The target was a DNA-binding HxlR family transcriptional regulator from Actinomycetes.

Target sequence: MSIAIDVVGGKWKLHLMWVLAEGPQRFGQIRRLLTGVSEKVLAENLRHLEAAGVVHREIYPEIPPRVEYSLTPRGEELSEALSALEAWGDKHRDHVLSCELSTA

Starting antibody Fv, numbered sequentially along each chain: VH: QVQLVQSGAEVKKPGASVKVSCKAFGYTFIVFEIHWVRQAPGQGLEWVGWIKASTGKTNYAQKFQGRVTMTRDTSISTAYMELSRLRSDDTAVYYCARAMRITGTLSIWGQGTMVTVSS VL: DIQMTQSPSSVSASVGDRVTIACRASESIDILLNWYQQRPGKAPQLLIYAADLLQSGVPSRFSGSGSGTDFTLTINSLQPEDFATYYCQQGYSSPLTFGGGTKLEIK

Folding the sequences together gives this model.
């Protein structure tokens, strides 16, 4: 239970999973897509996801070198699991929001 | 190989309905949305709506509200679009496409289904 | 709804030419602008996403640029297979909207 939360916990890791599900991205492109993230925070989150084996960092030997981030097969499995969890949230959103509005 | 395969061409009369299928291969169907886009002969691309494969939740362009219904069957990785009360200006090629949520990018397209509405 | 204005509507060019196609959004779409190529009788195919990212398999003679409201697609050294219709599309908000298209024809 807590291992999955540790891997994707926090605002930025879930957003990173969604960004990288669209295909390989360079660091600067990820920053553009994640409005408001600092370089330091983005780098830290990418390192954590890489260490967890859900993100892969590839260096292409060009001049200058091109660095891309992508989902690993484990990361793709996690993306499927997160989609199922999101589906539960979407299915019950109107009920949950209705309950909150009723108490206001 | 990632692909979307659509059902065959349809000829319909005004007032009828048409249901187009879109079967997904080579990827995890529930991770992505399926969008529907149409193109009248000689014209540009027009967005019809999307369906979230995981939940069946839909979002339709206002122009099609009340006439379009999108569904899916996750057990066979297939999305459907049904358009009712057809009229001649609904004659078009209807495409399904896989979309990614962050960029709204339609990265994989079906081959298209020609729907002809004539009296 | 976000209006996408594409110009020119058509271009005549020769193999080897450089072509630039413009796309303007009626309000800021950040970088969420995609480009598609459609050959006659075929489905559209993704060329560029997020303003400047080339889709896998797309030749490097294609490039995109822009942010906010103004975007361009540039094709360097046109090849015979590049004569097609090109569409921009915003992915920022529903409803998704497309530019009117630019038909690139052989001069």
């Amino acid at each position: 239970m807590s291992i999955a939360i540790d891997v994707v916990g926090g605002k930025w890791k879930l957003h990173l999973m969604w960004v990288l599900a669209e295909g390989p991205q360079r660091f600067g492109q990820i920053r553009r897509l994640l409005t408001g993230v600092s370089e330091k925070v983005l780098a830290e989150n990418l390192r954590h996801l890489e260490a967890a084996g859900v993100v892969h960092r590839e260096i292409y030997p060009e001049i200058p070198p091109r660095v891309e981030y992508s989902l690993t097969p484990r990361g793709e499995e996690l993306s499927e699991a997160l989609s199922a969890l999101e589906a539960w949230g979407d299915k019950h959103r109107d009920h949950v929001l209705s309950c909150e509005l009723s108490t206001a | 190989q990632v692909q979307l395969v659509q059902s065959g061409a349809e000829v319909k009369k005004p007032g009828a309905s048409v249901k187009v299928s879109c079967k997904a291969f080579g990827y995890t169907f529930i991770v992505f949305e399926i969008h529907w886009v149409r193109q009248a002969p000689g014209q540009g691309l027009e967005w019809v709506g999307w369906i979230k494969a995981s939940t069946g939740k839909t979002n339709y362009a206002q122009k099609f509200q009340g006439r379009v219904t999108m569904t899916r069957d996750t057990s066979i990785s297939t999305a459907y679009m049904e358009l009712s009360r057809l009229r001649s200006d609904d004659t078009a090629v209807y495409y399904c496409a896989r979309a990614m949520r962050i960029t709204g990018t339609l990265s994989i397209w079906g081959q298209g289904t020609m729907v002809t509405v004539s009296s | 709804d976000i209006q996408m204005t594409q110009s020119p509507s058509s271009v005549s060019a020769s193999v080897g030419d450089r072509v630039t196609i413009a796309c303007r959004a009626s309000e800021s779409i950040d970088i969420l602008l995609n480009w598609y190529q459609q050959r006659p009788g075929k489905a559209p195919q993704l060329l560029i996403y997020a303003a400047d990212l080339l889709q896998s398999g797309v030749p490097s003679r294609f490039s995109g640029s822009g942010s906010g409201t103004d975007f361009t697609l540039t094709i360097n050294s046109l090849q015979p297979e590049d004569f097609a219709t090109y569409y921009c599309q915003q992915g920022y908000s529903s409803p998704l909207t497309f530019g009117g298209g630019t038909k690139l024809e052989i001069k």

All structures and binding effects described here are computed estimates that experiments would have to confirm.

Trial 1 combined heavy-chain F32Y/K57Y with light-chain L53S and was strongly disfavored by the calculation. Heavy-chain F32 had grazed target A21, heavy-chain K57 had lacked a steady partner, and light-chain L53 had rested against target Q29. The variant could not be placed reliably on the target, so the cause remained unresolved.

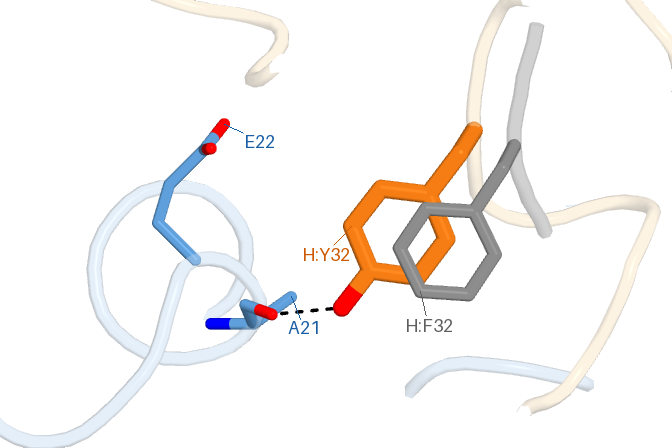
Heavy-chain F32Y near target A21 and E22, with the old side chain in gray, the new one in orange and target residues in blue. Each close-up shows one of several predicted models, with close polar atoms joined by dashes; the text goes by what most predictions agree on, which may be fewer bonds.

In trial 2, heavy-chain I30L/V31S/T103I came out far behind in the prediction. Beforehand, I30 had lain against target E80, V31 had brushed target S79, E80 and S83, and T103 had just reached target L33. No dependable complex emerged to show which swap mattered.

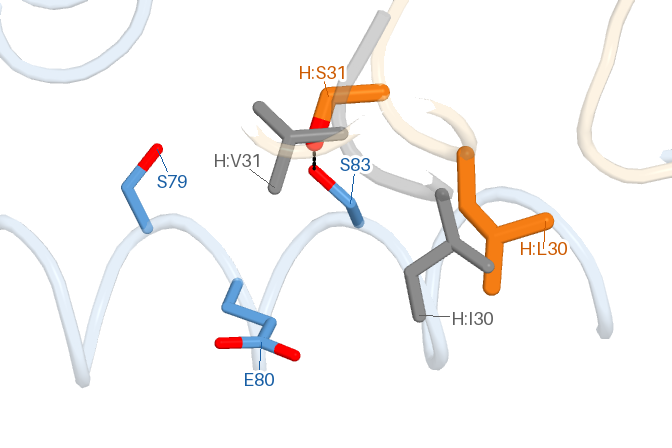
Heavy-chain I30L/V31S beside target S79, E80 and S83.

Trial 3, heavy-chain T55S, was predicted to be advantageous and became the incumbent. Threonine had contacted only target A87. Serine kept that contact, settled against target D90 and hydrogen-bonded to it, while heavy-chain K52 gained contact with target E86. Removing the methyl group probably let the hydroxyl approach the carboxylate more closely.

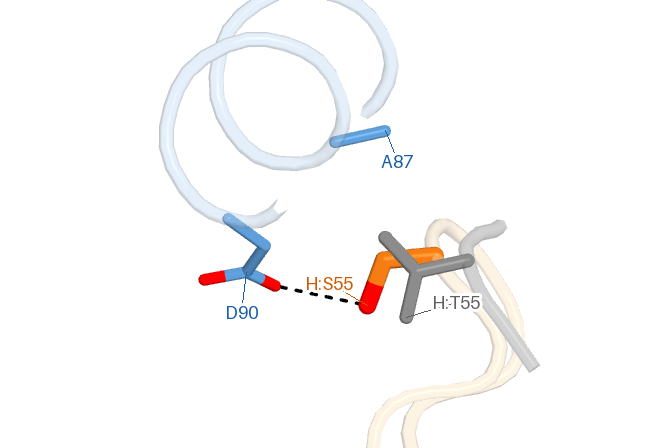
Heavy-chain T55S with target A87 and D90.

Trial 4 paired heavy-chain S55T/K57E with light-chain S94D, and the predicted effect was negative. Restoring threonine undid the contacts gained in trial 3. Heavy-chain position 57 exchanged one like-charge pairing for another, from lysine near target R93 to glutamate near target D90. Light-chain position 94 had no steady contact in either form. The reversion was a plausible contributor.

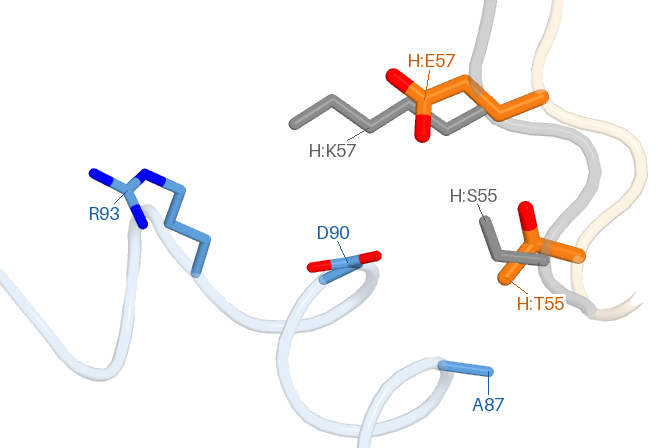
Heavy-chain S55T/K57E near target A87, D90 and R93.

Heavy-chain S55N, in trial 5, was disfavored by the calculation. Asparagine still touched target A87 and hydrogen-bonded to target D90, but its close fit against D90 was missing, as was the packing of heavy-chain K52 against target E86. Together with the threonine result, this suggested that small size mattered here as well as hydrogen bonding.

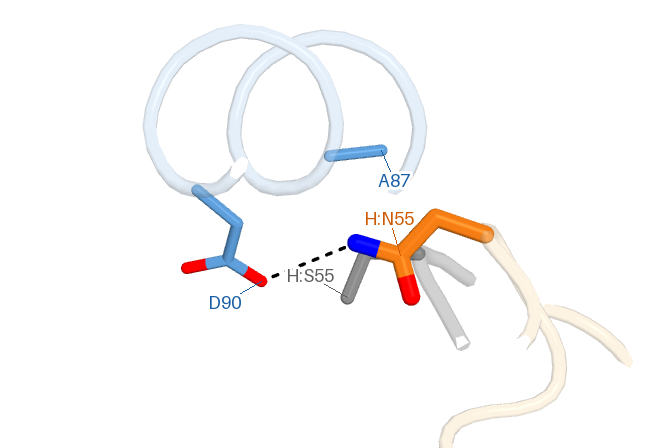
Heavy-chain S55N with target A87 and D90.

Trial 6, heavy-chain F32N/M100R/T103V, was predicted to be severely damaging. In the incumbent, F32 lay against target A21 and E22, M100 also met E22, and T103 skimmed target L33. Replacing two nonpolar neighbors of E22 may have disrupted that patch, although the variant had no trustworthy pose to confirm it.

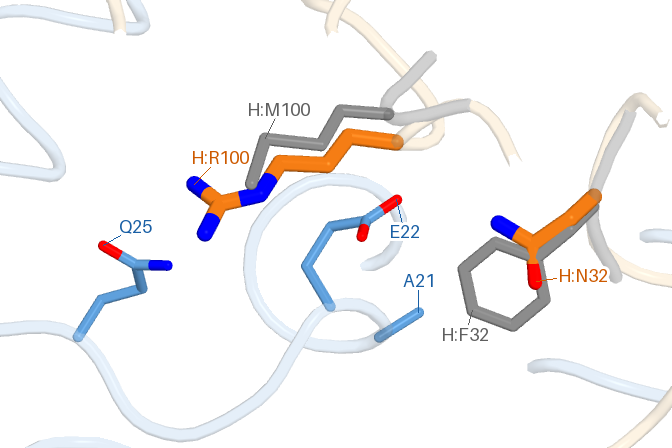
Heavy-chain F32N/M100R laid onto the earlier design's pose, near target A21, E22 and Q25.

In trial 7, heavy-chain T28S/S54N with light-chain P95D came out ahead in the prediction, and all three swaps were carried forward. Heavy-chain S28 kept its contact with target E80 and added a hydrogen bond, while heavy-chain V31 also closed against E80. Heavy-chain N54 preserved serine's contact with target S83 and hydrogen bond to target E86. Its longer amide side chain also bonded to the S83 backbone and reached target A87. Light-chain position 95 made no steady contact before or after. The added hydrogen bonds offered a likely explanation, but no swap was tested alone.

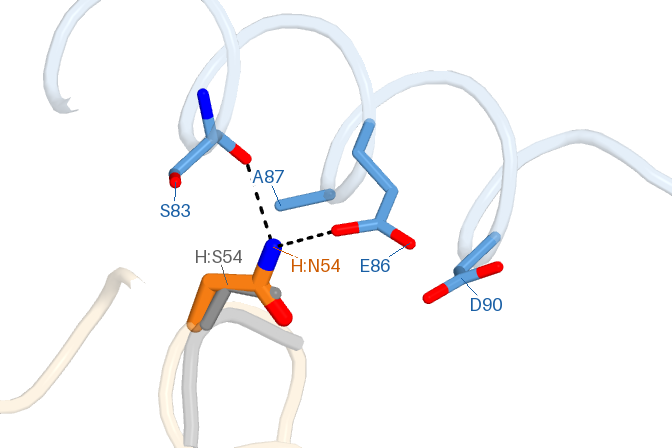
Heavy-chain S54N among target S83, E86, A87 and D90.

For trial 8, heavy-chain I30V/R98P with light-chain D52T, the predicted effect was strongly negative. Heavy-chain I30 had contacted target E80 and S83, and salt bridges had joined heavy-chain R98 to target E22 and light-chain D52 to target R32. The variant's placement was uncertain. Both bridging charges were gone, however, and proline may also have distorted the base of CDR-H3.

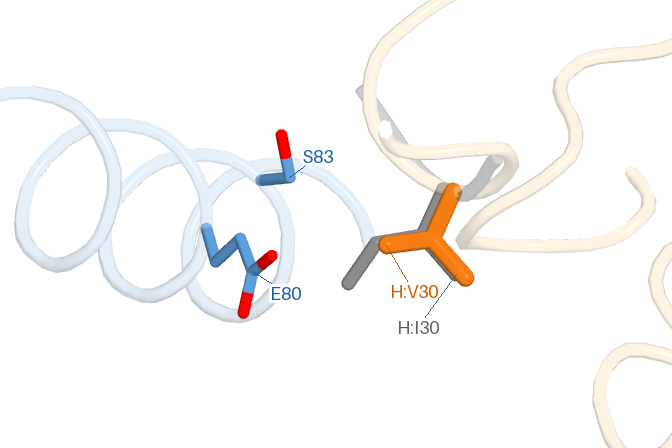
Heavy-chain I30V laid onto the earlier design's pose, beside target E80 and S83.

Trial 9, heavy-chain F32K, came out behind in the prediction. Lysine hydrogen-bonded to the backbone of target A21 but gave up the ring's packing against target A21 and E22. Contacts also shifted elsewhere: heavy-chain R101 and I102 gained backbone hydrogen bonds to E22, while heavy-chain R98 lost its salt bridge to it. The new bonds apparently did not repay the losses.

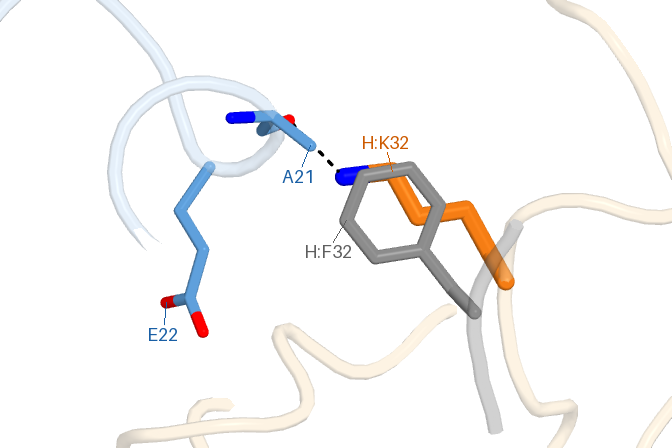
Heavy-chain F32K with target A21 and E22.

In trial 10, heavy-chain K57V was predicted to be tolerated, with essentially no change, and the incumbent was retained. Valine maintained contact with target D90 and removed the positive charge near target R93, while heavy-chain I102 traded contact with target V19 for W18. Relieving that like-charge pairing seemed to offer little by itself.

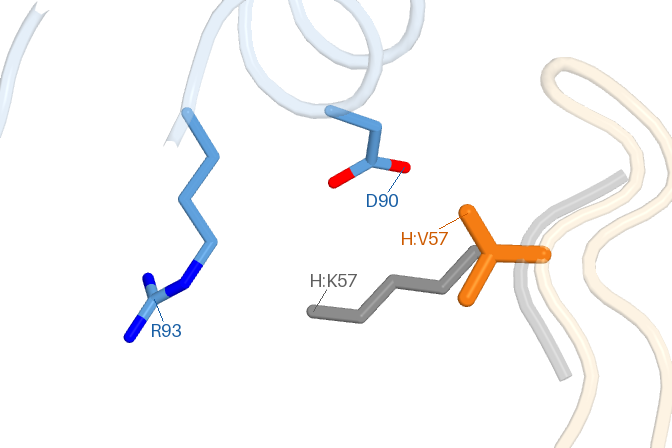
Heavy-chain K57V near target D90 and R93.

Trial 11 joined heavy-chain V31S/S55T to light-chain I31D and was heavily disfavored by the calculation. Heavy-chain V31 had rested on target S79 and E80, heavy-chain S55 had bonded to target D90, and light-chain I31 had lain along target R32. Although aspartate can pair with arginine, no reliable complex was obtained. Lost nonpolar contacts may have compounded the return to threonine.

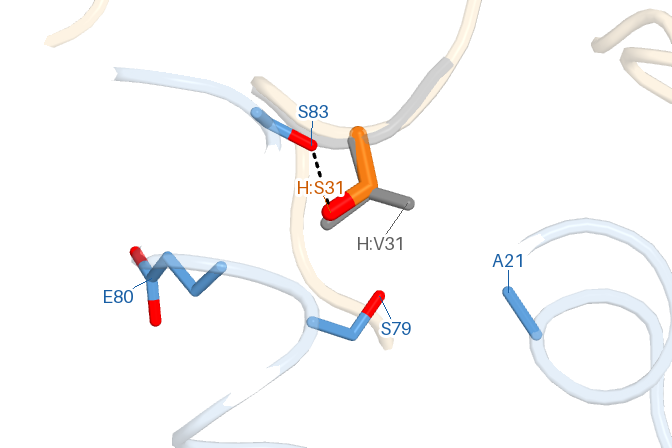
Heavy-chain V31S with target A21, S79, E80 and S83.

Light-chain L53Y, in trial 12, had a negative predicted effect. Leucine had fitted against target Q29, R32 and L33, whereas tyrosine kept only the first two. Light-chain Y49 also lost contact with target L33, and heavy-chain K57 and I102 parted from target D90 and H15, respectively. The larger ring probably fitted this site poorly and shifted the binder.

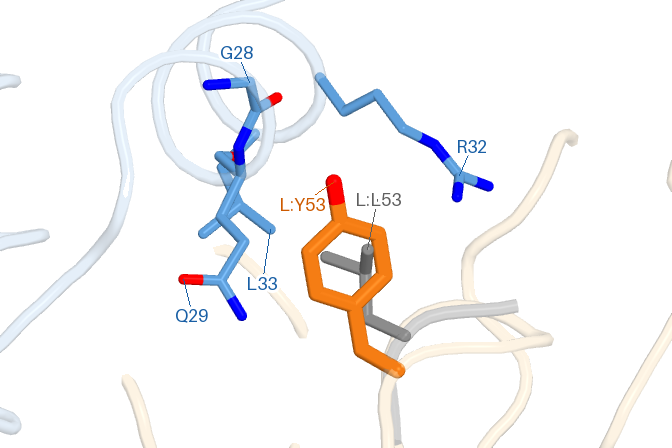
Light-chain L53Y beside target G28, Q29, R32 and L33.

Trial 13, heavy-chain K52D with light-chain Y49R/A51V, fell far behind in the prediction. Heavy-chain K52 had formed salt bridges with target E86 and D90, which would be expected to repel aspartate. The light-chain framework residue Y49 had hydrogen-bonded to target Q25 and contacted target L33, while light-chain A51 had only grazed target R32. The variant lacked a credible pose, and the swaps' effects could not be separated.

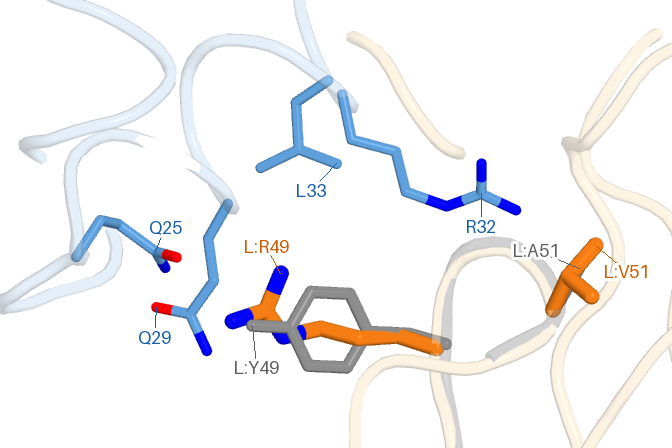
Light-chain Y49R/A51V laid onto the earlier design's pose, near target Q25, Q29, R32 and L33.

In trial 14, light-chain D52Y came out about level in the prediction and was not adopted. Tyrosine stayed against target R32 without the salt bridge, and heavy-chain I102 lost contact with target H15 and V19. Contact between the aromatic ring and arginine may have compensated for the missing charge pair.

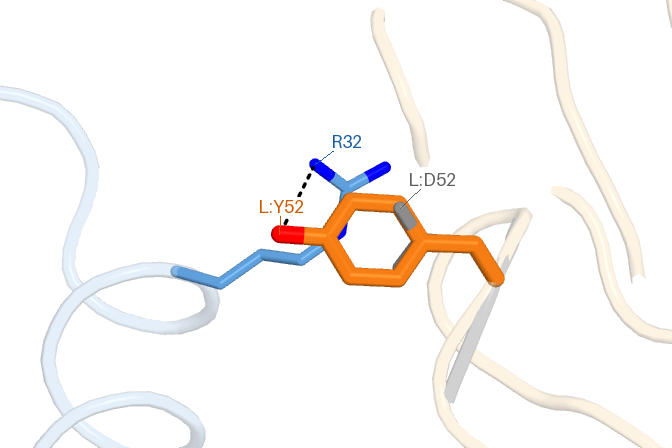
Light-chain D52Y with target R32.

Trial 15, heavy-chain F32N alone, was predicted to be damaging. Where phenylalanine had covered target A21 and E22, asparagine made only glancing contact with E22, again suggesting that the ring's packing was useful. The setback was smaller than in trial 6, implying that the accompanying swaps had added to that loss.

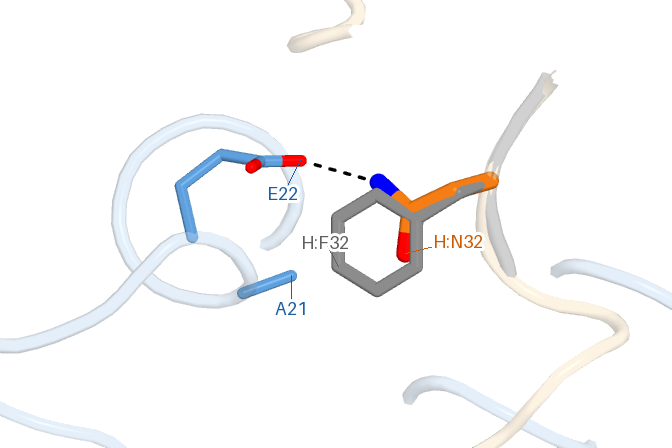
Heavy-chain F32N near target A21 and E22.

In trial 16, heavy-chain K57V/G104N/S107T was favored by the calculation and became the incumbent. T107 retained serine's hydrogen bond to target E22 and added packing against it, plausibly through its extra methyl group. V57 and heavy-chain I102 behaved as in trial 10, and position 104 had no steady target contact in either form. Because K57V alone had been neutral, the gain probably required one or both CDR-H3 swaps.

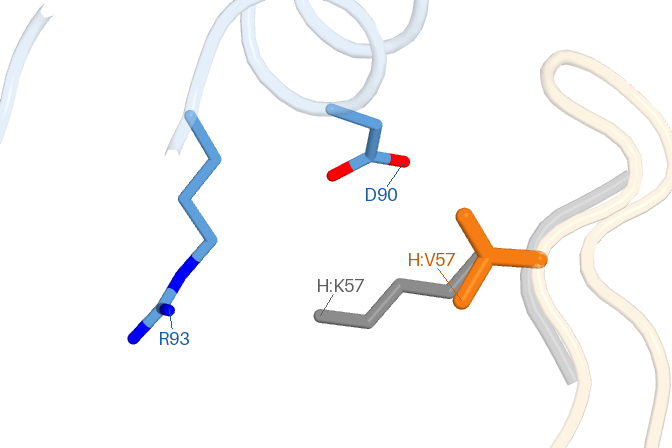
Heavy-chain K57V beside target D90 and R93.

The trial 16 design was the best overall, carrying heavy-chain T28S/S54N/T55S/K57V/G104N/S107T and light-chain P95D. It came out far ahead of the starting design in the prediction, and its interface was modelled with moderate confidence.

Final sequence: VH: QVQLVQSGAEVKKPGASVKVSCKAFGYSFIVFEIHWVRQAPGQGLEWVGWIKANSGVTNYAQKFQGRVTMTRDTSISTAYMELSRLRSDDTAVYYCARAMRITNTLTIWGQGTMVTVSS VL: DIQMTQSPSSVSASVGDRVTIACRASESIDILLNWYQQRPGKAPQLLIYAADLLQSGVPSRFSGSGSGTDFTLTINSLQPEDFATYYCQQGYSSDLTFGGGTKLEIK

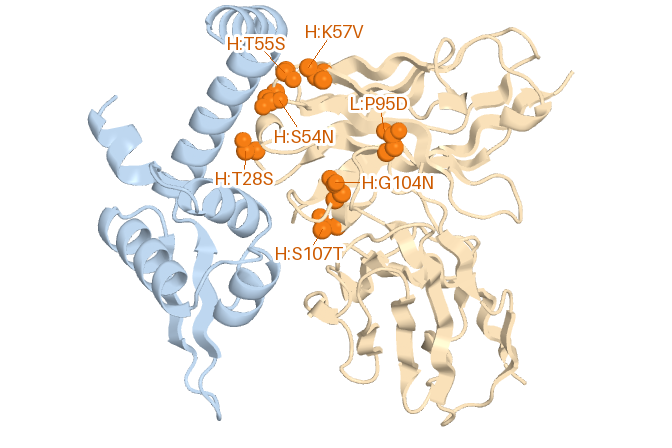
The final complex, with the target in pale blue, the binder in pale orange and side chains that differ from the start as orange spheres.

Along the acidic target helix from S79 to D90, the predictions favored compact hydrogen-bonding side chains. Serine at heavy-chain position 55 had the clearest support, outperforming threonine and asparagine, while heavy-chain S28 and N54 were favored as part of a group. Heavy-chain I30 and V31 supplied nonpolar contact on this helix, and heavy-chain K52 and R101 supplied complementary positive charge.

Around target W18, A21 and E22, the predictions favored phenylalanine at heavy-chain position 32 over lysine or asparagine. It was accompanied on that chain by nonpolar M100 and I102, the salt bridge from R98 and the hydroxyl of T107. The target patch from Q25 to L33 was met by light-chain I31, Y49 and L53, with leucine preferred to tyrosine at position 53. Light-chain position 52 accepted aspartate or tyrosine, and heavy-chain position 57 accepted lysine or valine.

The calculations argued against enlarging heavy-chain S55 or light-chain L53 and against trading the heavy-chain F32 ring for a polar side chain. Combinations that reversed the charge of heavy-chain K52, put proline at heavy-chain position 98 or made nonpolar contact residues polar were strongly disfavored, although those large losses could not be assigned to single swaps.